# A minibinder against a plant Sm domain

A phenylalanine on a β-strand marks the site on this target, an Sm domain-containing protein from green plants. The starting design, a 90-residue minibinder, lays a strand and a helix against it. Structures and outcomes alike are computed: every effect comes from comparing predicted interfaces, not from measurement.

Target: MSGDAASAQPTGSAKTPNDFLKSIKGRPVVVKLNSGVDYRGILACLDGYMNIAMEQTEEYVNGQLKNKYGDAFIRGNNVLYISTTKMTLGD

Starting design: GAMTEEELLEALEEIAKSPLSRKEIFERMKKVFLEYAKSKGVKIIGDDDDDADAAVAAIFFKKFLERYGSEKLRDLYEFFLAYREEVRNQ

Folding the sequences together gives this model.
Amino acid sequence: MSGDAASAQPTGSAKTPNDFLKSIKGRPVVVKLNSGVDYRGILACLDGYMNIAMEQTEEYVNGQLKNKYGDAFIRGNNVLYISTTKMTLGD
Amino acid sequence: GAMTEEELLEALEEIAKSPLSRKEIFERMKKVFLEYAKSKGVKIIGDDDDDADAAVAAIFFKKFLERYGSEKLRDLYEFFLAYREEVRNQ
Repeated sequence: MSGDAASAQPTGSAKTPNDFLKSIKGRPVVVKLNSGVDYRGILACLDGYMNIAMEQTEEYVNGQLKNKYGDAFIRGNNVLYISTTKMTLGD
Repeated sequence: GAMTEEELLEALEEIAKSPLSRKEIFERMKKVFLEYAKSKGVKIIGDDDDDADAAVAAIFFKKFLERYGSEKLRDLYEFFLAYREEVRNQ
């Protein structure tokens, strides 16, 4: 049985990882994938494995808007990071 | 096309009444919610992954439960989450 070390995270401010994830719900986010593609939109849901439901989602490749989606779901295996503050526009 | 919320409820009730194995119940619920999400125009991004598809299903199941909460649906949801974790920990 492979245990999930996420439950062993520091107990201070990260004692409730689900509470932190809930606190960023509804905020504008940028999700960067391992491929280098960015998705910008409103965070609707996030789970403990970085699976992300977003609204008003836009896809950026090399700093250029490539697609606009409404609701989107990003599979967490491909997520490099999520930011709750706007990243610098333009790369 | 698009699957209605009534059709989703009917599918879940059929699953709940069927003498299915735990795996069959899980797989059917996963498929139904994934199809529901896609029928509502949700764009699924990233490489195919059975666990990520279970995550999509879980998120939409939770949203659905919040609107149509019954004790039976809540039990199905809790089973779904538990079984997903069993599969992840194999």

That residue is target Phe73. Binder Lys43 and Ile45 pair with the target backbone around it, while Val56 and Ile59 cover it from helix 3. Nearby, target Arg75 forms salt bridges with binder aspartates. Each mutant is built on, and compared with, the current lead. Residues belong to the binder unless marked as the target's.

## 1. Loop glycines

Problem: What does p.Gly41Tyr/p.Gly46Glu/p.Asp48Trp/p.Arg84Asn do to the starting design?

Solution: It is predicted to impair binding, and no reliable complex emerges. Asp48 and Arg84 originally form salt bridges with target Arg75 and Asp47, respectively. Removing both charges and enlarging two loop glycines could each contribute.

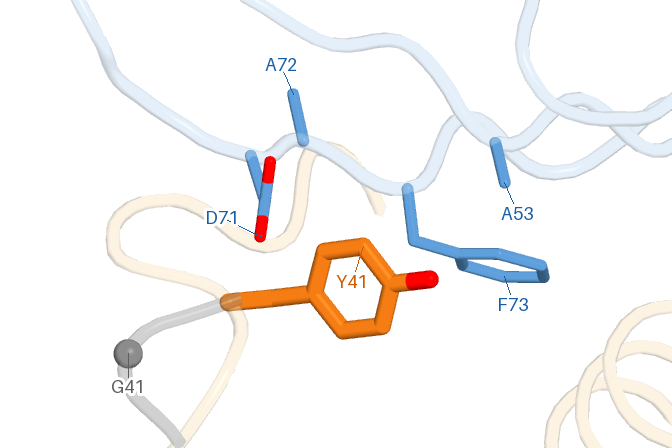
The p.Gly41Tyr substitution near target Asp71, Ala72 and Phe73, with the old side chain gray, the new one orange and target residues blue. These views use one predicted model apiece and draw its polar contacts as dashes; only those that persist from model to model count as bonds in the text.

## 2. The strand and following loop

Problem: How does p.Ile44Asp/p.Asp49Thr fare?

Solution: Computed binding goes down, with no dependable pose. Both original residues only graze the target, so their contacts explain little. Aspartate favors β-structure poorly and may unsettle the pairing strand.

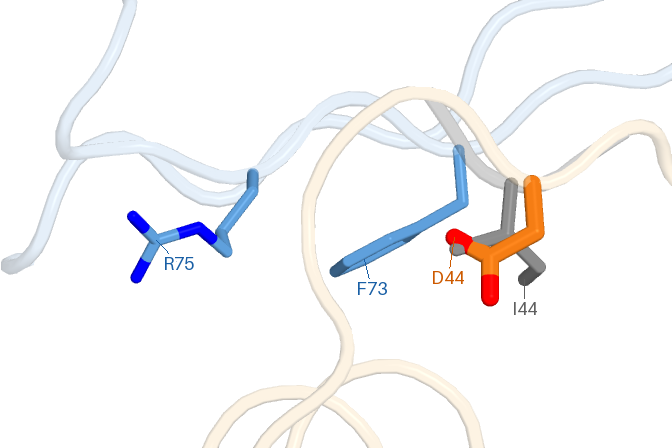
The p.Ile44Asp substitution beside target Phe73 and Arg75.

## 3. An isomer and a histidine

Problem: What follows from p.Ile44Leu/p.Arg88His?

Solution: Predicted binding is essentially unchanged, and the lead stays. Leu44, like isoleucine, just brushes target Phe73 and Arg75. In helix 4, His88 keeps arginine's packing on target Tyr49 and adds a hydrogen bond, to no evident benefit.

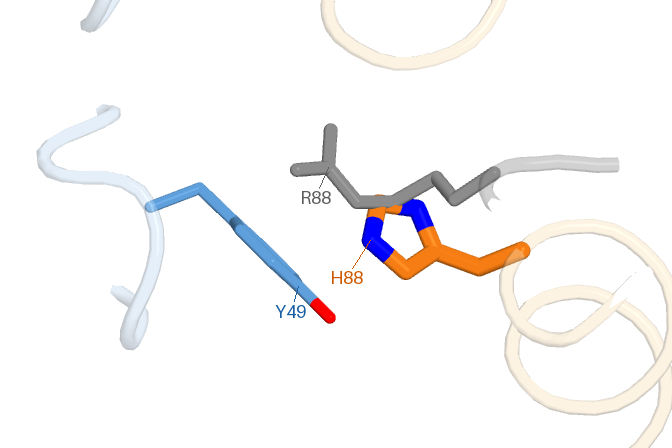
The p.Arg88His substitution beside target Tyr49.

## 4. Neighbors in helix 3

Problem: What is the effect of p.Ile59Val/p.Phe60Tyr?

Solution: This mutant is expected to be a much stronger binder and becomes the current lead. Ile59 touches target Cys45 and Phe73; the smaller Val59 also reaches target Asp47, Asn51 and Ala53. Tyr60 packs on target Ala53 and Phe73, where phenylalanine has no stable contact.

Val42 and Ile44 also settle onto target Phe73, and Asp49 replaces Asp48 as a partner of target Arg75. The helix may be seating more snugly, though neither substitution can be credited alone.

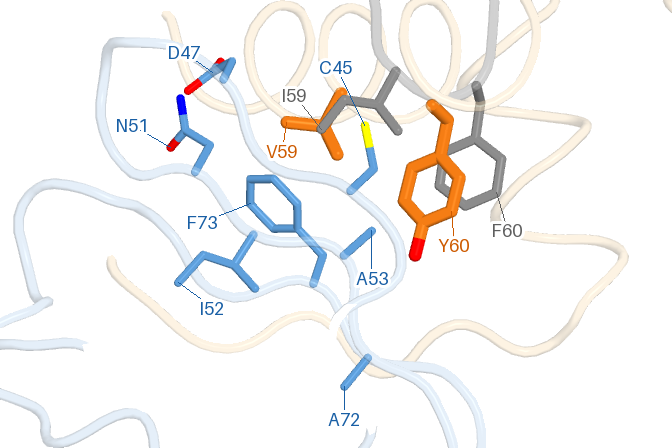
The p.Ile59Val/p.Phe60Tyr substitutions near target Cys45, Ala53 and Phe73.

## 5. Strand and helices together

Problem: How does p.Lys43Glu/p.Val59Met/p.Tyr60Phe/p.Arg88Met compare?

Solution: Computed binding goes down sharply. Glu43 preserves the strand pairing and Met59 even adds target Leu46, but Phe60 loses tyrosine's packing and Met88 drops a hydrogen bond to target Tyr49. Around target Arg75, Asp48 returns while Asp49 and Asp51 let go, suggesting a slide toward the starting arrangement.

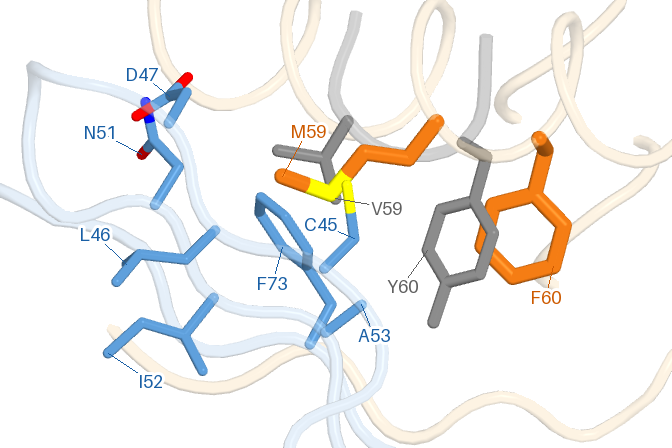
The p.Val59Met/p.Tyr60Phe substitutions near target Leu46, Ala53 and Phe73.

## 6. Positions 42 and 55

Problem: What happens with p.Val42Arg/p.Ala55Asn?

Solution: It is predicted to impair binding severely, leaving the pose uncertain. In the lead, Val42 rests against target Asp71, Ala72 and Phe73, and Ala55 against target Arg75. Larger polar side chains may not fit these spaces.

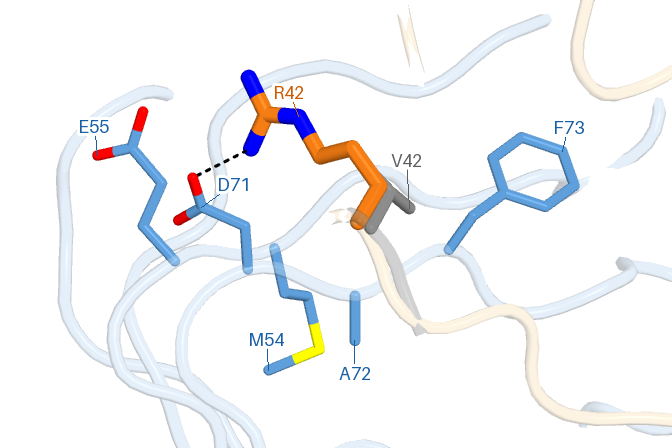
The p.Val42Arg substitution near target Glu55, Asp71 and Phe73.

## 7. Along helix 3

Problem: Where does p.Val56Tyr/p.Val59Phe/p.Tyr60Met/p.Glu66Asp leave the design?

Solution: Computed binding stays about level, so the lead is retained. Tyr56 still covers target Phe73, and Phe59 extends to target Leu46 and Ile52. Met60 loses tyrosine's contacts, and the shorter Asp66 loses the salt bridge to target Lys25. Broader aromatic packing may offset these losses; Tyr60 is apparently dispensable in this setting.

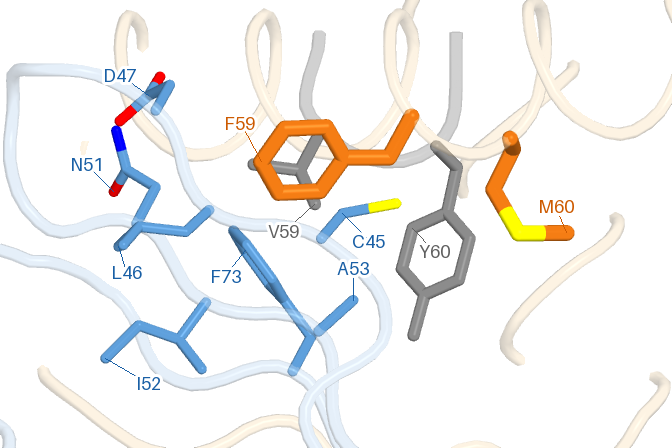
The p.Val59Phe/p.Tyr60Met substitutions near target Leu46, Ile52 and Phe73.

## 8. Two aromatic rings

Problem: What comes of p.Ile45Trp/p.Arg88Tyr?

Solution: A much weaker binder is expected, and the complex cannot be modelled convincingly. Ile45 sits against target Tyr39 and Ile74 while its backbone pairs with target Phe73 and Arg75. Tryptophan may be too bulky there, although Arg88's hydrogen bond to target Tyr49 is also at stake.

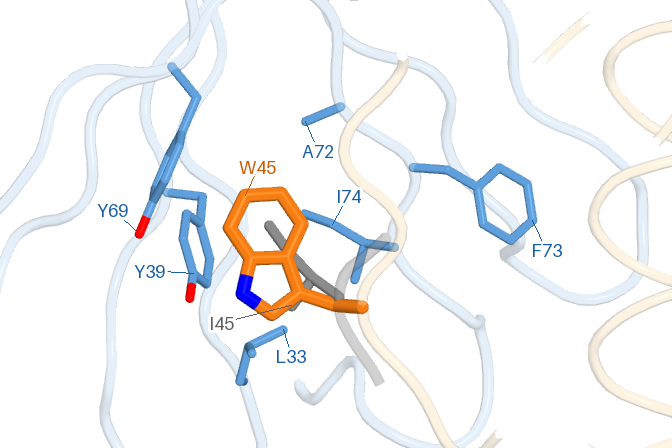
The p.Ile45Trp substitution near target Leu33, Tyr39 and Ile74.

## 9. Two acidic residues

Problem: How does p.Asp47Glu/p.Glu85Lys affect the interface?

Solution: Computed binding goes down steeply. The loop's backbone hydrogen bond from Asp47 to target Asn78 disappears with glutamate, and Lys85 loses Glu85's hydrogen bond to target Tyr49. Both polar contacts may depend on precise geometry.

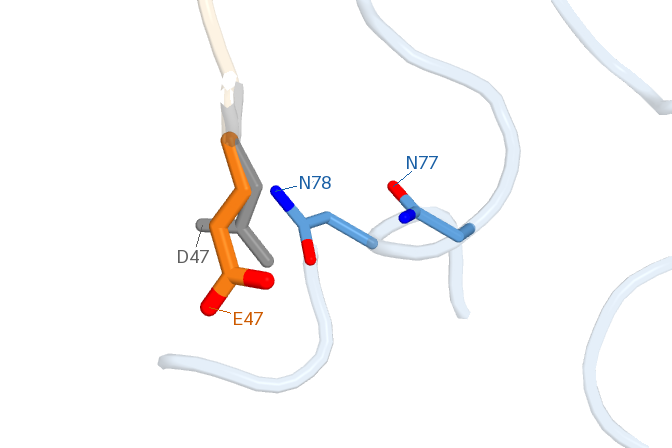
The p.Asp47Glu substitution beside target Asn77 and Asn78.

## 10. Positions 46 and 62

Problem: What does p.Gly46Glu/p.Lys62Tyr change?

Solution: The pair is predicted to impair binding greatly. Glu46 gains a hydrogen bond to target Asn78, but neighboring Ile45 and Asp47 lose backbone bonds to target Arg75 and Asn78. Tyr62 still touches target Cys45 but lacks lysine's hydrogen bond to the target Leu46 backbone. The new bond seems poor compensation.

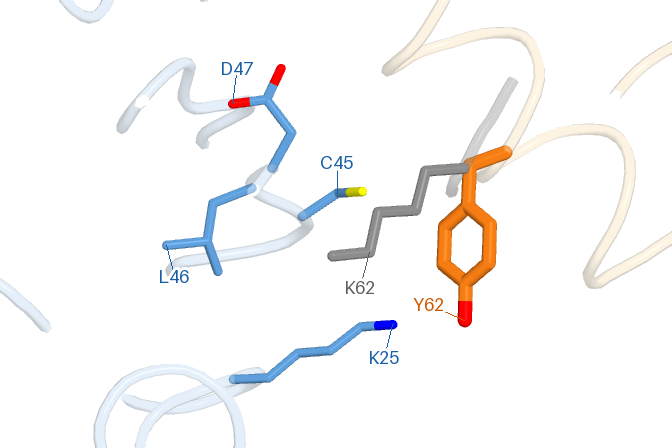
The p.Lys62Tyr substitution near target Cys45, Leu46 and Asp47.

## 11. Around the pairing strand

Problem: How does p.Lys40Arg/p.Ile44Phe/p.Gly46Thr/p.Phe61Ile fare?

Solution: It is predicted to improve binding and becomes the current lead. Thr46 packs against target Phe73 and Arg75, whereas glycine scarcely meets the target. Asp47 trades its backbone bond to target Asn78 for a hydrogen bond to target Asn77, and Lys62 gains target Asp47.

Phe44 touches target Phe73 less than isoleucine does, and Arg40 and Ile61 make no lasting contact. Compact threonine filling a gap is thus a plausible explanation, but it is not tested alone.

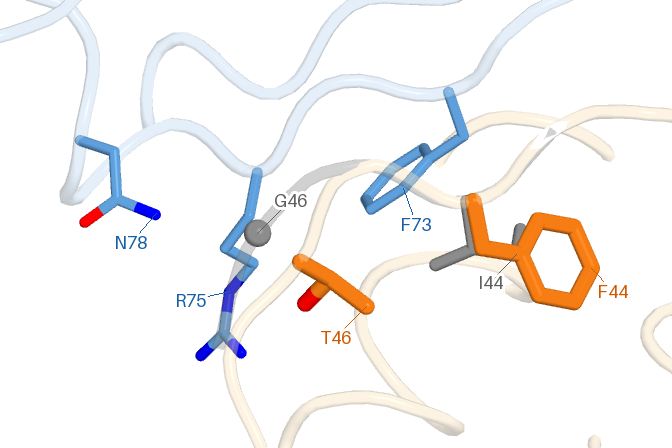
The p.Gly46Thr/p.Ile44Phe substitutions near target Phe73, Arg75 and Asn78.

## 12. Helices 3 and 4

Problem: What results from p.Val56Ile/p.Tyr60Pro/p.Lys62Asp/p.Glu85Ala?

Solution: This mutant is expected to be a far weaker binder, with no trustworthy pose. Proline may distort helix 3 where it covers target Phe73. Asp62 would bring like charge toward target Asp47, and Ala85 cannot keep glutamate's hydrogen bond to target Tyr49.

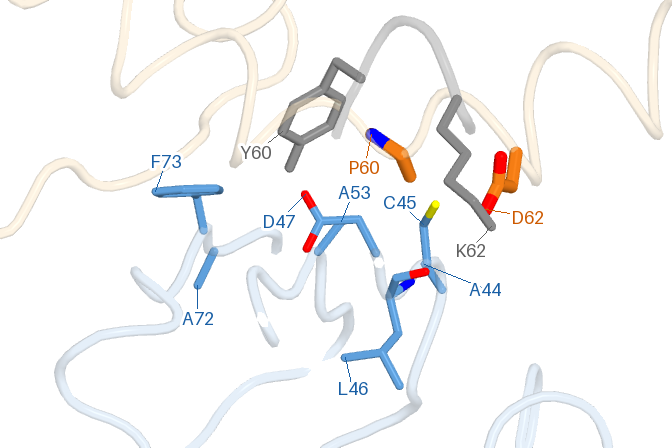
The p.Lys62Asp/p.Tyr60Pro substitutions, laid onto the earlier design's pose, near target Asp47, Ala53 and Phe73.

## 13. The strand and helix 4

Problem: What is the effect of p.Lys43Phe/p.Ile45Thr/p.Arg84Met/p.Arg88Glu?

Solution: Computed binding goes down markedly. Phe43 adds target Tyr39, but Thr45 offers less hydrophobic surface and alters the hydrogen bonding to the target strand. Met84 removes a like charge near target Arg75, and Glu88 gives up a marginal contact. Elsewhere, Asp49 and Asp51 lose their salt bridges to target Arg75, and Asp47 releases target Asn77, which may outweigh any gain.

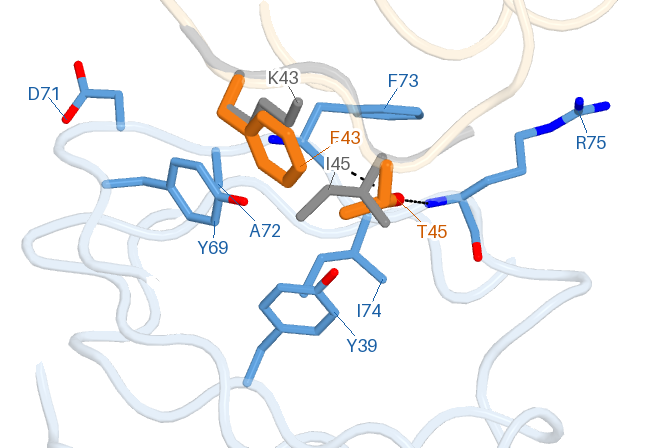
The p.Ile45Thr/p.Lys43Phe substitutions near target Tyr39, Tyr69 and Ile74.

## 14. Positions 45 and 62

Problem: How does p.Ile45Leu/p.Lys62Trp compare?

Solution: A much weaker binder is expected, and no pose is well supported. Leucine lacks isoleucine's strand-favoring β-branch, while tryptophan replaces the amine suited to the target's Leu46 backbone and Asp47. Either could be responsible.

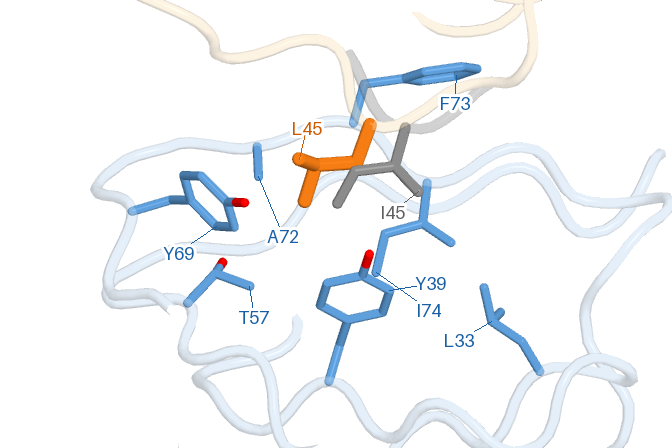
The p.Ile45Leu substitution near target Leu33, Tyr39 and Ile74.

## 15. The loop and helix face

Problem: What follows from p.Val42Thr/p.Ala55Lys/p.Val56Arg/p.Lys63Leu?

Solution: The combination is predicted to impair binding heavily, and the pose is unresolved. Lys55 and Arg56 would put long, positive side chains by target Arg75 and Phe73, plausibly causing repulsion. Thr42 makes a nonpolar contact more polar, and Leu63 replaces a lysine lying along target Ala44 and Cys45.

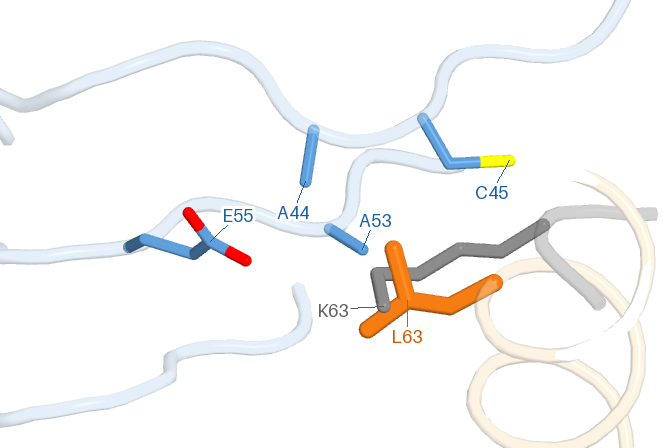
The p.Lys63Leu substitution near target Ala44, Cys45 and Glu55.

## 16. Positions 42 and 88

Problem: What does p.Val42Tyr/p.Arg88Trp do?

Solution: Computed binding goes down a long way. Tyr42 hydrogen-bonds to target Asp71 but abandons valine's packing on target Ala72 and Phe73. Trp88 loses only a glancing contact with target Tyr49, so position 42 seems the likelier cause.

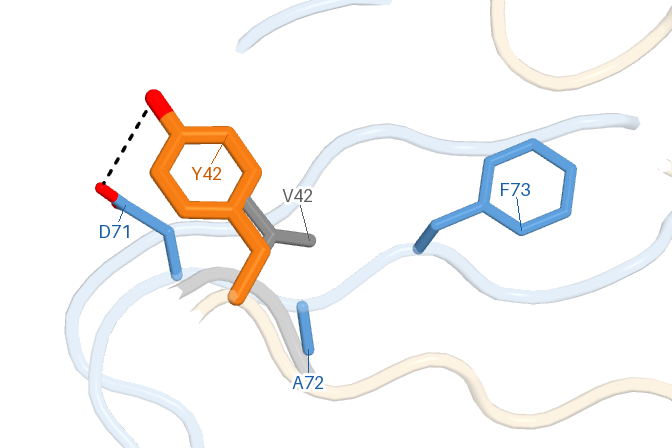
The p.Val42Tyr substitution beside target Asp71, Ala72 and Phe73.

## What the target wants

The best design is mutant 11, carrying p.Lys40Arg/p.Ile44Phe/p.Gly46Thr/p.Ile59Val/p.Phe60Tyr/p.Phe61Ile. It is expected to be a much stronger binder than the start, and its interface is predicted with confidence.

Final design: GAMTEEELLEALEEIAKSPLSRKEIFERMKKVFLEYAKSRGVKFITDDDDDADAAVAAVYIKKFLERYGSEKLRDLYEFFLAYREEVRNQ

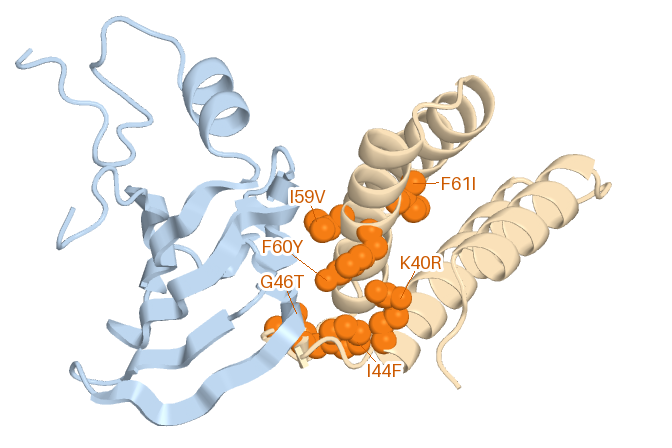
The final complex, with the target pale blue, the binder pale orange and side chains that differ from the start as orange spheres.

The predictions favor a strand paired with the target through positions 43 and 45, with isoleucine at 45 against target Tyr39 and Ile74. Around target Phe73 they favor compact Val42 and Thr46, plus Val56, Val59 and Tyr60, though a combination with aromatics at 56 and 59 does about as well.

At the rim, they favor Asp49 and Asp51 for target Arg75, with a small residue at 55. Asp47 serves target Asn77 and Asn78, Lys62 the target Leu46 backbone, and Glu85 target Tyr49.

Since every mutant combines substitutions, these preferences are inferences. The predictions argue against replacing Val42, Ile45 or Lys62, and against glutamate at 46, proline in helix 3, or added positive charge beside target Arg75.